Biochemist: The target is the mycobacterial lipoprotein LpqH: MIVAAVAGCASGGGQKVSTSGHAKVVVDGQDQNVNGPVTCQKAGGQLQIGIGQPGSPNNVAVQATDADPPAIHQISLGKVNGVQLAYQQGSPGASASATKDGSGYKFSGTATGMNPSDPMAGMVSKPFEVDVTCP

The starting design is a 75-residue minibinder: SVEDYLSFAEQQRFFAYVIRMYHLVDRYKESGKRRDKREARRLIRRFLREFGRSDNPEVARYARRLARFFFRLLN

Structure prediction before any mutation:
Amino acid sequence: MIVAAVAGCASGGGQKVSTSGHAKVVVDGQDQNVNGPVTCQKAGGQLQIGIGQPGSPNNVAVQATDADPPAIHQISLGKVNGVQLAYQQGSPGASASATKDGSGYKFSGTATGMNPSDPMAGMVSKPFEVDVTCP
Amino acid sequence: SVEDYLSFAEQQRFFAYVIRMYHLVDRYKESGKRRDKREARRLIRRFLREFGRSDNPEVARYARRLARFFFRLLN
């Protein structure tokens, strides 16, 4: 039972295997069940991570420095419960941090967004966590 | 809604503008600096150039209404 708290660590960054998705995305405390390929590209001191099917509106994307720890430039979480959520470095009130452990990355912070059906209703903020293992 | 008239790529760009416009307006409201107001207005005008001139009248009308909303927030 006690080690069941380990389930909270996404089963060890969970998906270290390539056959069932290598990422866990949590927004506002709810697992988004983002499944699909993980791509990681490193070039020119930059790291780009993609999670999900190409062209899907639910794709998660991370742009950061290729450093330890990475410095996050931008995270797109896609549409979550009708709200398009993202984090951009330098936005007022926004925050995000990253850790790196081998080929594994953890990103967390607060994303902001708005309802695409009613952009004038204002913006919302939601906490997020992205756990990903690069292939 | 406006997203019904936009391709997926256009939706991404449209809503990236909206998020950015909210951030710049908030920055101006906190700073009171004329430079921040000018930057916010410049972004709203760029949004209008890209979407307010859309061949789709629904998109164009919505973009103009949204820009007017953001301009009012800067007053």

How does it sit on the target?

Structural biologist: The model cannot place it with any confidence. Every structure and binding effect we discuss is computed, not measured.

Biochemist: What does F8Y do, in the binder's first helix?

Structural biologist: F8 has no reliable target partner to begin with, and predicted affinity stays about level. The added hydroxyl leaves the placement just as uncertain, so the starting design remains the parent sequence, on which each mutant is built.

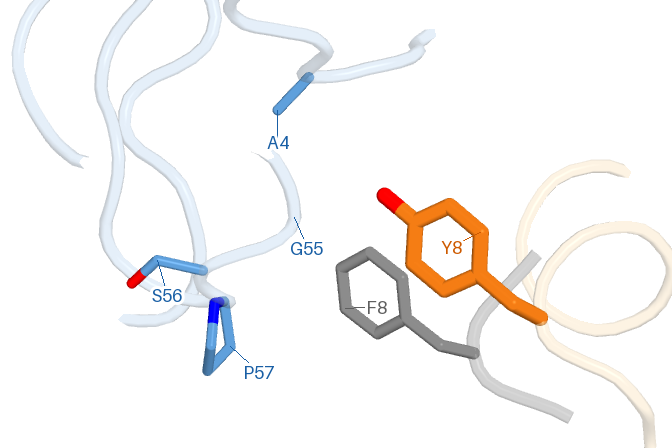
F8Y with target A4, G55, S56 and P57; old side chains are gray, new ones orange and target residues blue. The close-ups each come from a single predicted structure, whose polar contacts are dashed; the discussion ignores those that don't recur across predictions.

Biochemist: And V2I, in the binder's N-terminal loop?

Structural biologist: V2 has no contacts I can trust either. The predicted effect is neutral. Isoleucine adds one carbon without settling the pose, and the substitution is not kept.

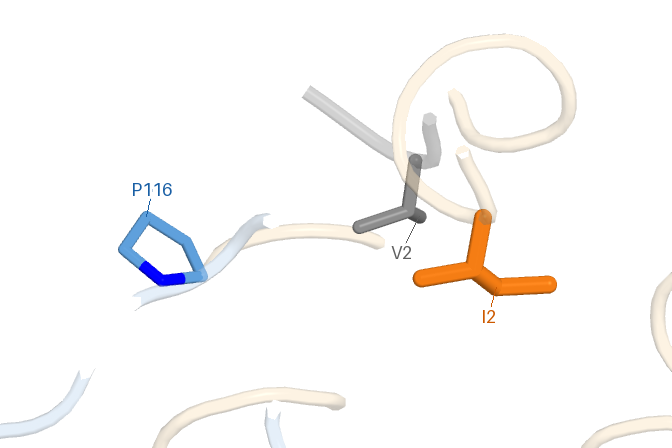
V2I with target P116.

Biochemist: What about an aromatic ring there, V2F?

Structural biologist: Replacing that same valine, it is predicted to bind about as well as the parent sequence. The complex is still ill-defined, and valine stays.

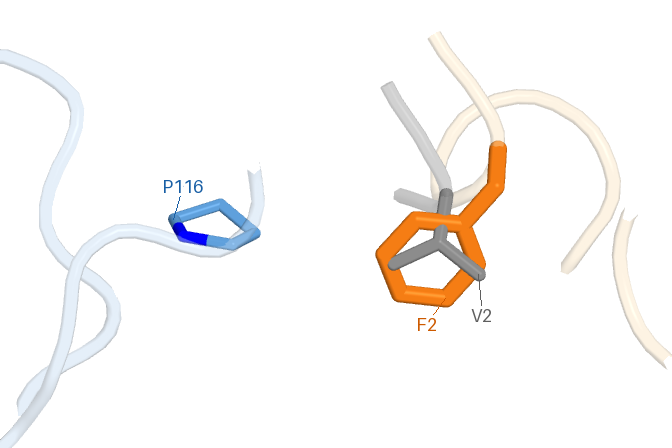
V2F with target P116, the old binder superimposed on the new pose.

Biochemist: How does Y22L fare, in the first helix?

Structural biologist: The tyrosine's partners are unclear at this stage, but the mutant is predicted to bind worse. Leucine keeps hydrophobic character while giving up the ring and hydroxyl. Without a dependable pose, contacts cannot explain the loss.

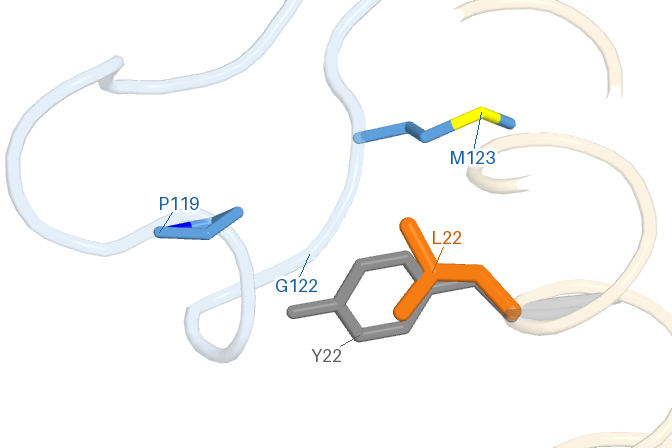
Y22L with target P119, G122 and M123, the old binder superimposed on the new pose.

Biochemist: And Y22S?

Structural biologist: Against the same tyrosine, predicted affinity falls, and the placement remains unresolved. Since neither a small hydroxyl-bearing residue nor an aliphatic one substitutes for it, I infer that tyrosine's ring or reach matters. Y22 stays.

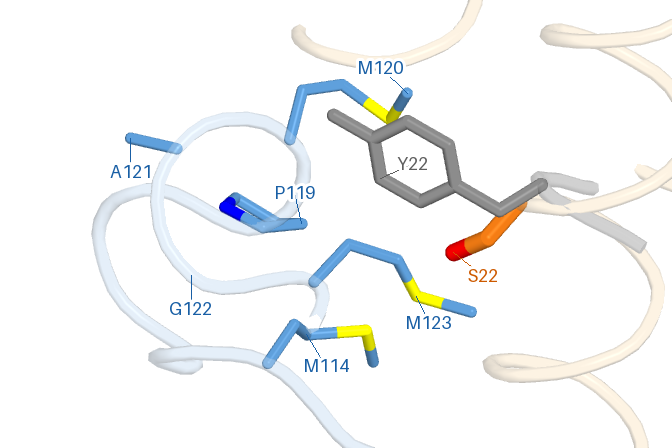
Y22S with target M114 and P119 through M123.

Biochemist: What happens with I19M, a turn earlier in that helix?

Structural biologist: I19 likewise has no assignable contacts. This mutant is more likely to bind, by the model, and becomes the parent sequence. The binder now takes a defined position, with M19 resting against target T112, G113 and M123. Methionine is unbranched and flexible, so it may fit over the glycine, where there is no side chain in the way, better than isoleucine does.

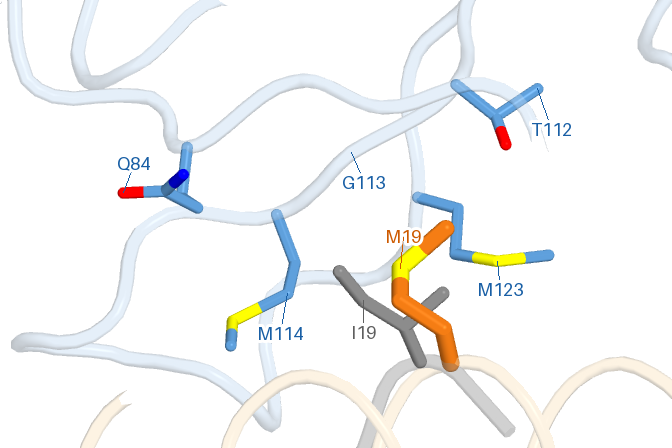
I19M with target Q84, T112, G113, M114 and M123.

Biochemist: What about Y62R, in the binder's third helix?

Structural biologist: Y62 lies against target P119. Predicted affinity rises sharply, and the substitution is carried forward alongside I19M. Yet R62 makes no lasting contact with the target. Elsewhere, binder F14 gains target M114, while binder F15 and H23 lose target L85 and S91, respectively. Arginine may suit an exposed helical position and let the binder reseat, but these contacts do not explain so large a gain.

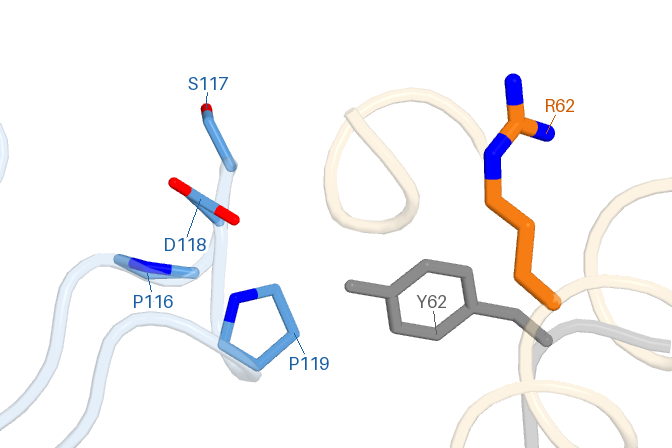
Y62R with target P116, S117, D118 and P119.

Biochemist: What does F8Y do in this background?

Structural biologist: F8 has no consistent target partner, and predicted binding is essentially unchanged. Y8 finds none either, which suggests the position lies outside the interface. The parent sequence keeps phenylalanine.

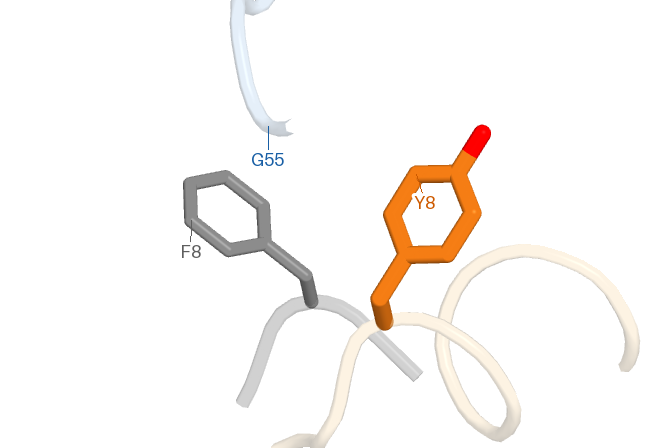
F8Y with target G55.

Biochemist: And F15V, in the first helix?

Structural biologist: F15 covers Q84, A86, G113 and M114 on the target's strands. The predicted effect is strongly negative. Valine retains Q84 and M114 and picks up target P116, but leaves A86 and G113. A new hydrogen bond from binder E3 to target S117 does not compensate. Valine is probably too small to span the surface under the ring.

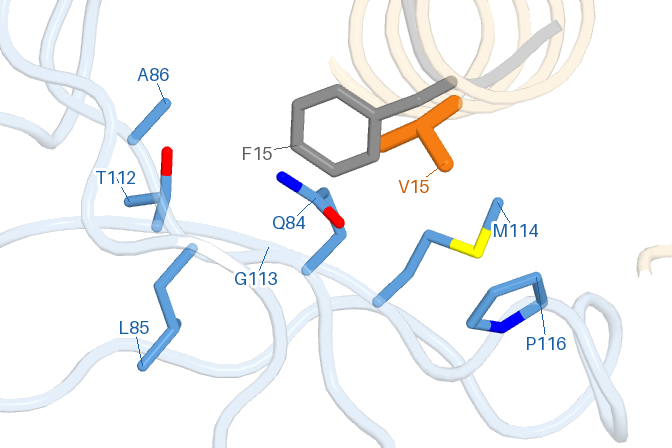
F15V with target Q84, L85, A86, T112, G113, M114 and P116.

Biochemist: How about M19L?

Structural biologist: Binder M19 touches target T112, G113, M114 and M123. With leucine, the design is predicted to bind far worse, so methionine stays. L19 misses T112, binder F14 loses target M114, and binder F15 loses target A86 and G113, although binder H23 regains target S91. Both leucine and isoleucine trail methionine, which suggests that a long, unbranched shape counts for more here than hydrophobicity alone.

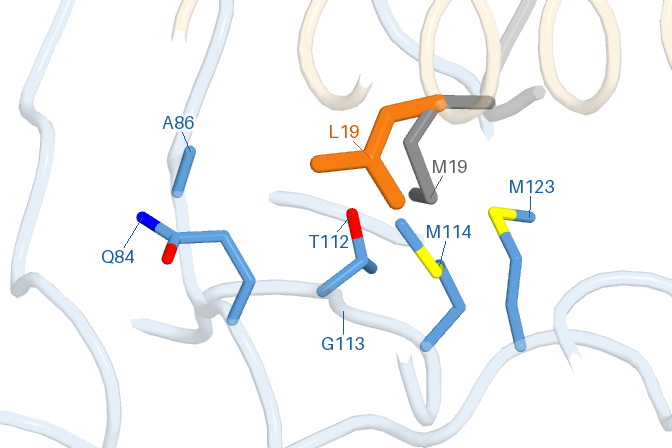
M19L with target Q84, A86, T112, G113, M114 and M123.

Biochemist: What does L66F do, in the third helix?

Structural biologist: L66 meets P119 and M120 in a short helix of the target. The mutant is much less likely to bind, by the model, and is dropped. It can no longer be placed reliably, so there are no new contacts to inspect. My guess is that the rigid ring crowds a space that accommodates leucine.

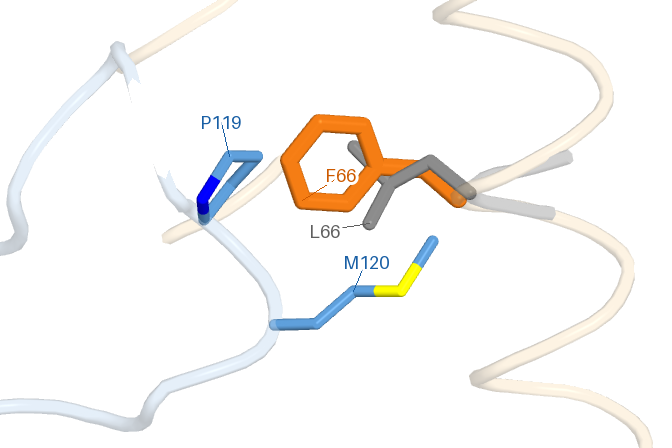
L66F with target P119 and M120, the mutant superimposed on the earlier pose.

Biochemist: And E3Y, in the N-terminal loop?

Structural biologist: E3 forms a salt bridge with target K79 and leans on target P116. The predicted effect is positive, and this becomes the parent sequence. Y3 gives up the salt bridge but hydrogen-bonds to target Q84 and lies against Q84, M114 and P116. Binder Q12 also gains a hydrogen bond to Q84, while binder L66 loses target M120. Ring packing combined with hydrogen bonding plausibly outweighs a charge pair, which often contributes little when exposed to water.

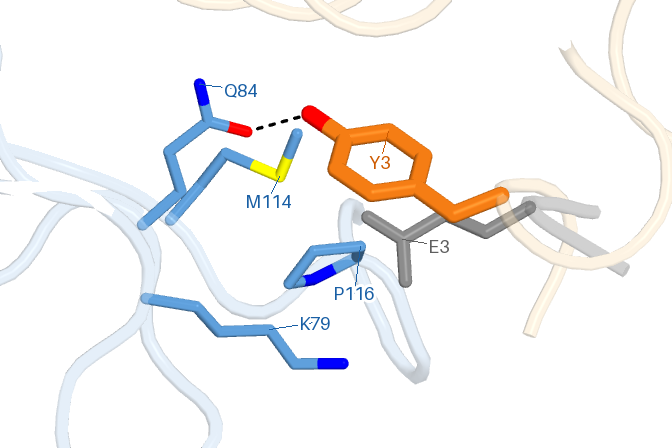
E3Y with target K79, Q84, M114 and P116.

Biochemist: With that tyrosine present, what does F15V do?

Structural biologist: F15 now spans target Q84, L85, A86, G113 and M114. Predicted affinity falls steeply, and F15 is retained. Valine reaches only M114, and binder Y3 and Q12 both lose their hydrogen bonds to Q84. Binder S1 shifts from target S117 to P116, and binder V2 makes a backbone hydrogen bond with that proline. The phenylalanine ring seems to hold its polar neighbors in position as well as covering the strands.

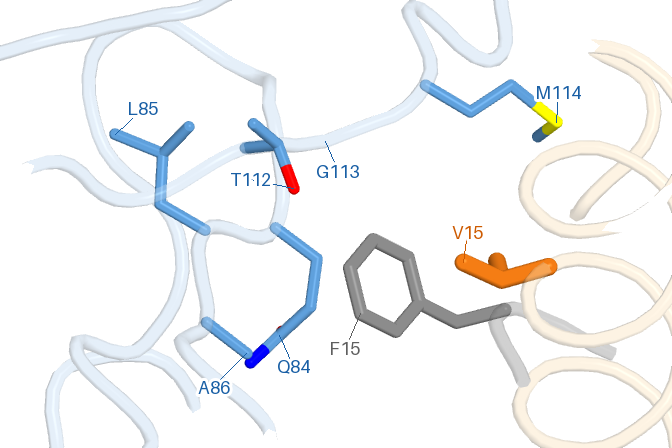
F15V with target Q84, L85, A86, T112, G113 and M114.

Biochemist: What about H23F, farther along the first helix?

Structural biologist: H23 touches target P92 and M123. The mutant is predicted to bind about equally well and is not adopted. F23 keeps only P92. Either ring appears adequate beside that proline, with no evident benefit from extra hydrophobicity.

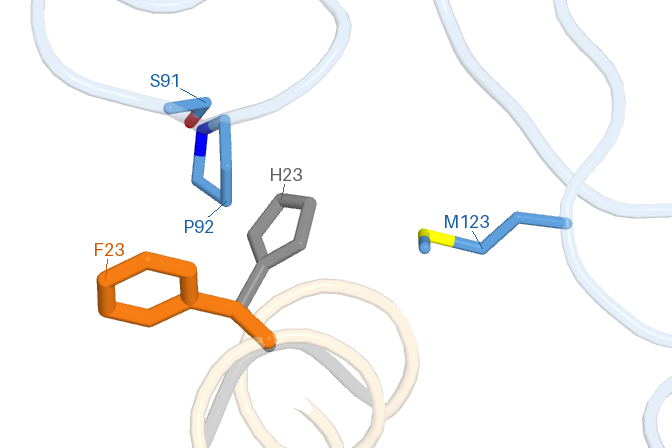
H23F with target S91, P92 and M123.

Biochemist: How does Y3V fare?

Structural biologist: Binder Y3 has its hydrogen bond to target Q84 and its packing against Q84, M114 and P116. The predicted effect is large and negative. Valine holds only P116, and binder Q12 also loses its bond to Q84, though binder L66 recovers target M120. So tyrosine's advantage over glutamate probably comes from its ring and hydroxyl, beyond simply removing a charge. Y3 stays.

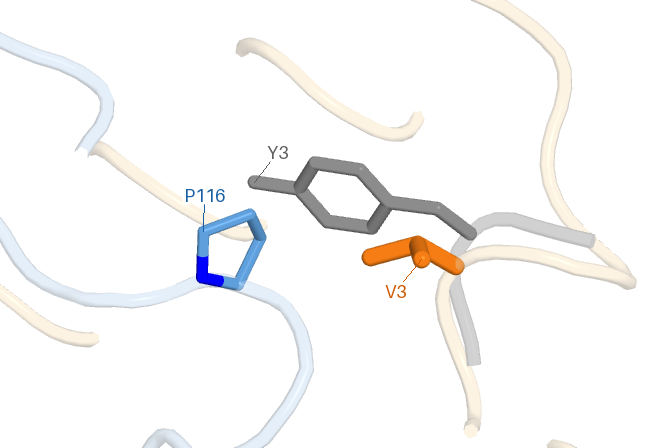
Y3V with target P116, the old binder superimposed on the new pose.

Biochemist: And Q12M, in the first helix?

Structural biologist: Q12 hydrogen-bonds to target Q84. This mutant is predicted to bind worse and is set aside. Methionine only grazes Q84. It is similar in size but lacks the amide, so the missing hydrogen bond is the likely cost.

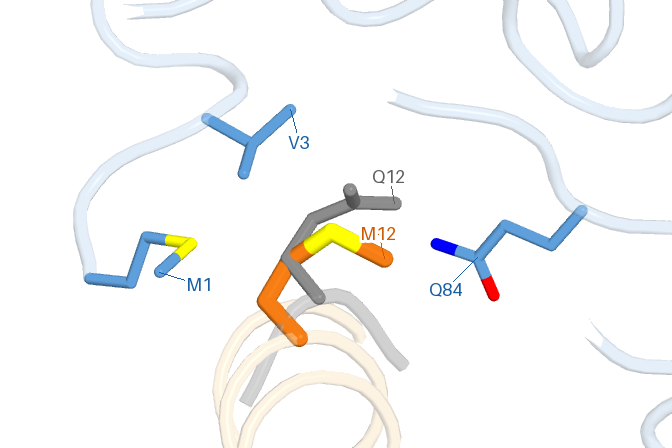
Q12M with target M1, V3 and Q84.

Biochemist: Which design comes out best overall?

Structural biologist: E3Y+I19M+Y62R, which has a confidently modelled interface and is predicted to bind far better than the starting design. Its sequence is: SVYDYLSFAEQQRFFAYVMRMYHLVDRYKESGKRRDKREARRLIRRFLREFGRSDNPEVARRARRLARFFFRLLN

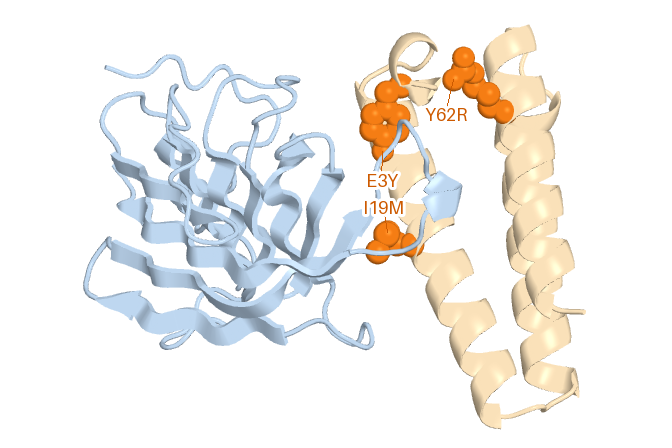
The final complex, with the target pale blue, the binder pale orange and the side chains that differ from the start as orange spheres.

Biochemist: So what does this target want from a binder?

Structural biologist: The predictions favor closely fitted hydrophobic cover around target G113 and M114: a broad aromatic ring at binder position 15 and flexible, unbranched methionine at 19, flanked by F14 and V18. Beside that patch, they favor hydrogen-bond partners for target Q84, namely tyrosine at binder position 3 and glutamine at 12.

Tyrosine is also preferred at binder position 22. In the final model it hydrogen-bonds to the backbone of target P119 and G122, which may explain the earlier losses with leucine and serine. On the third helix, the predictions favor leucine at 66 against target P119, and arginine over tyrosine at 62. Binder R65 and F69 touch target M120, but no mutant probes them.

The changes to avoid, by the model, are shrinking the binder's aromatics at 3, 15 or 22, branching at 19, removing the amide at 12 and putting a bulky ring at 66. Swapping one ring for another at 8 or 23 makes little predicted difference.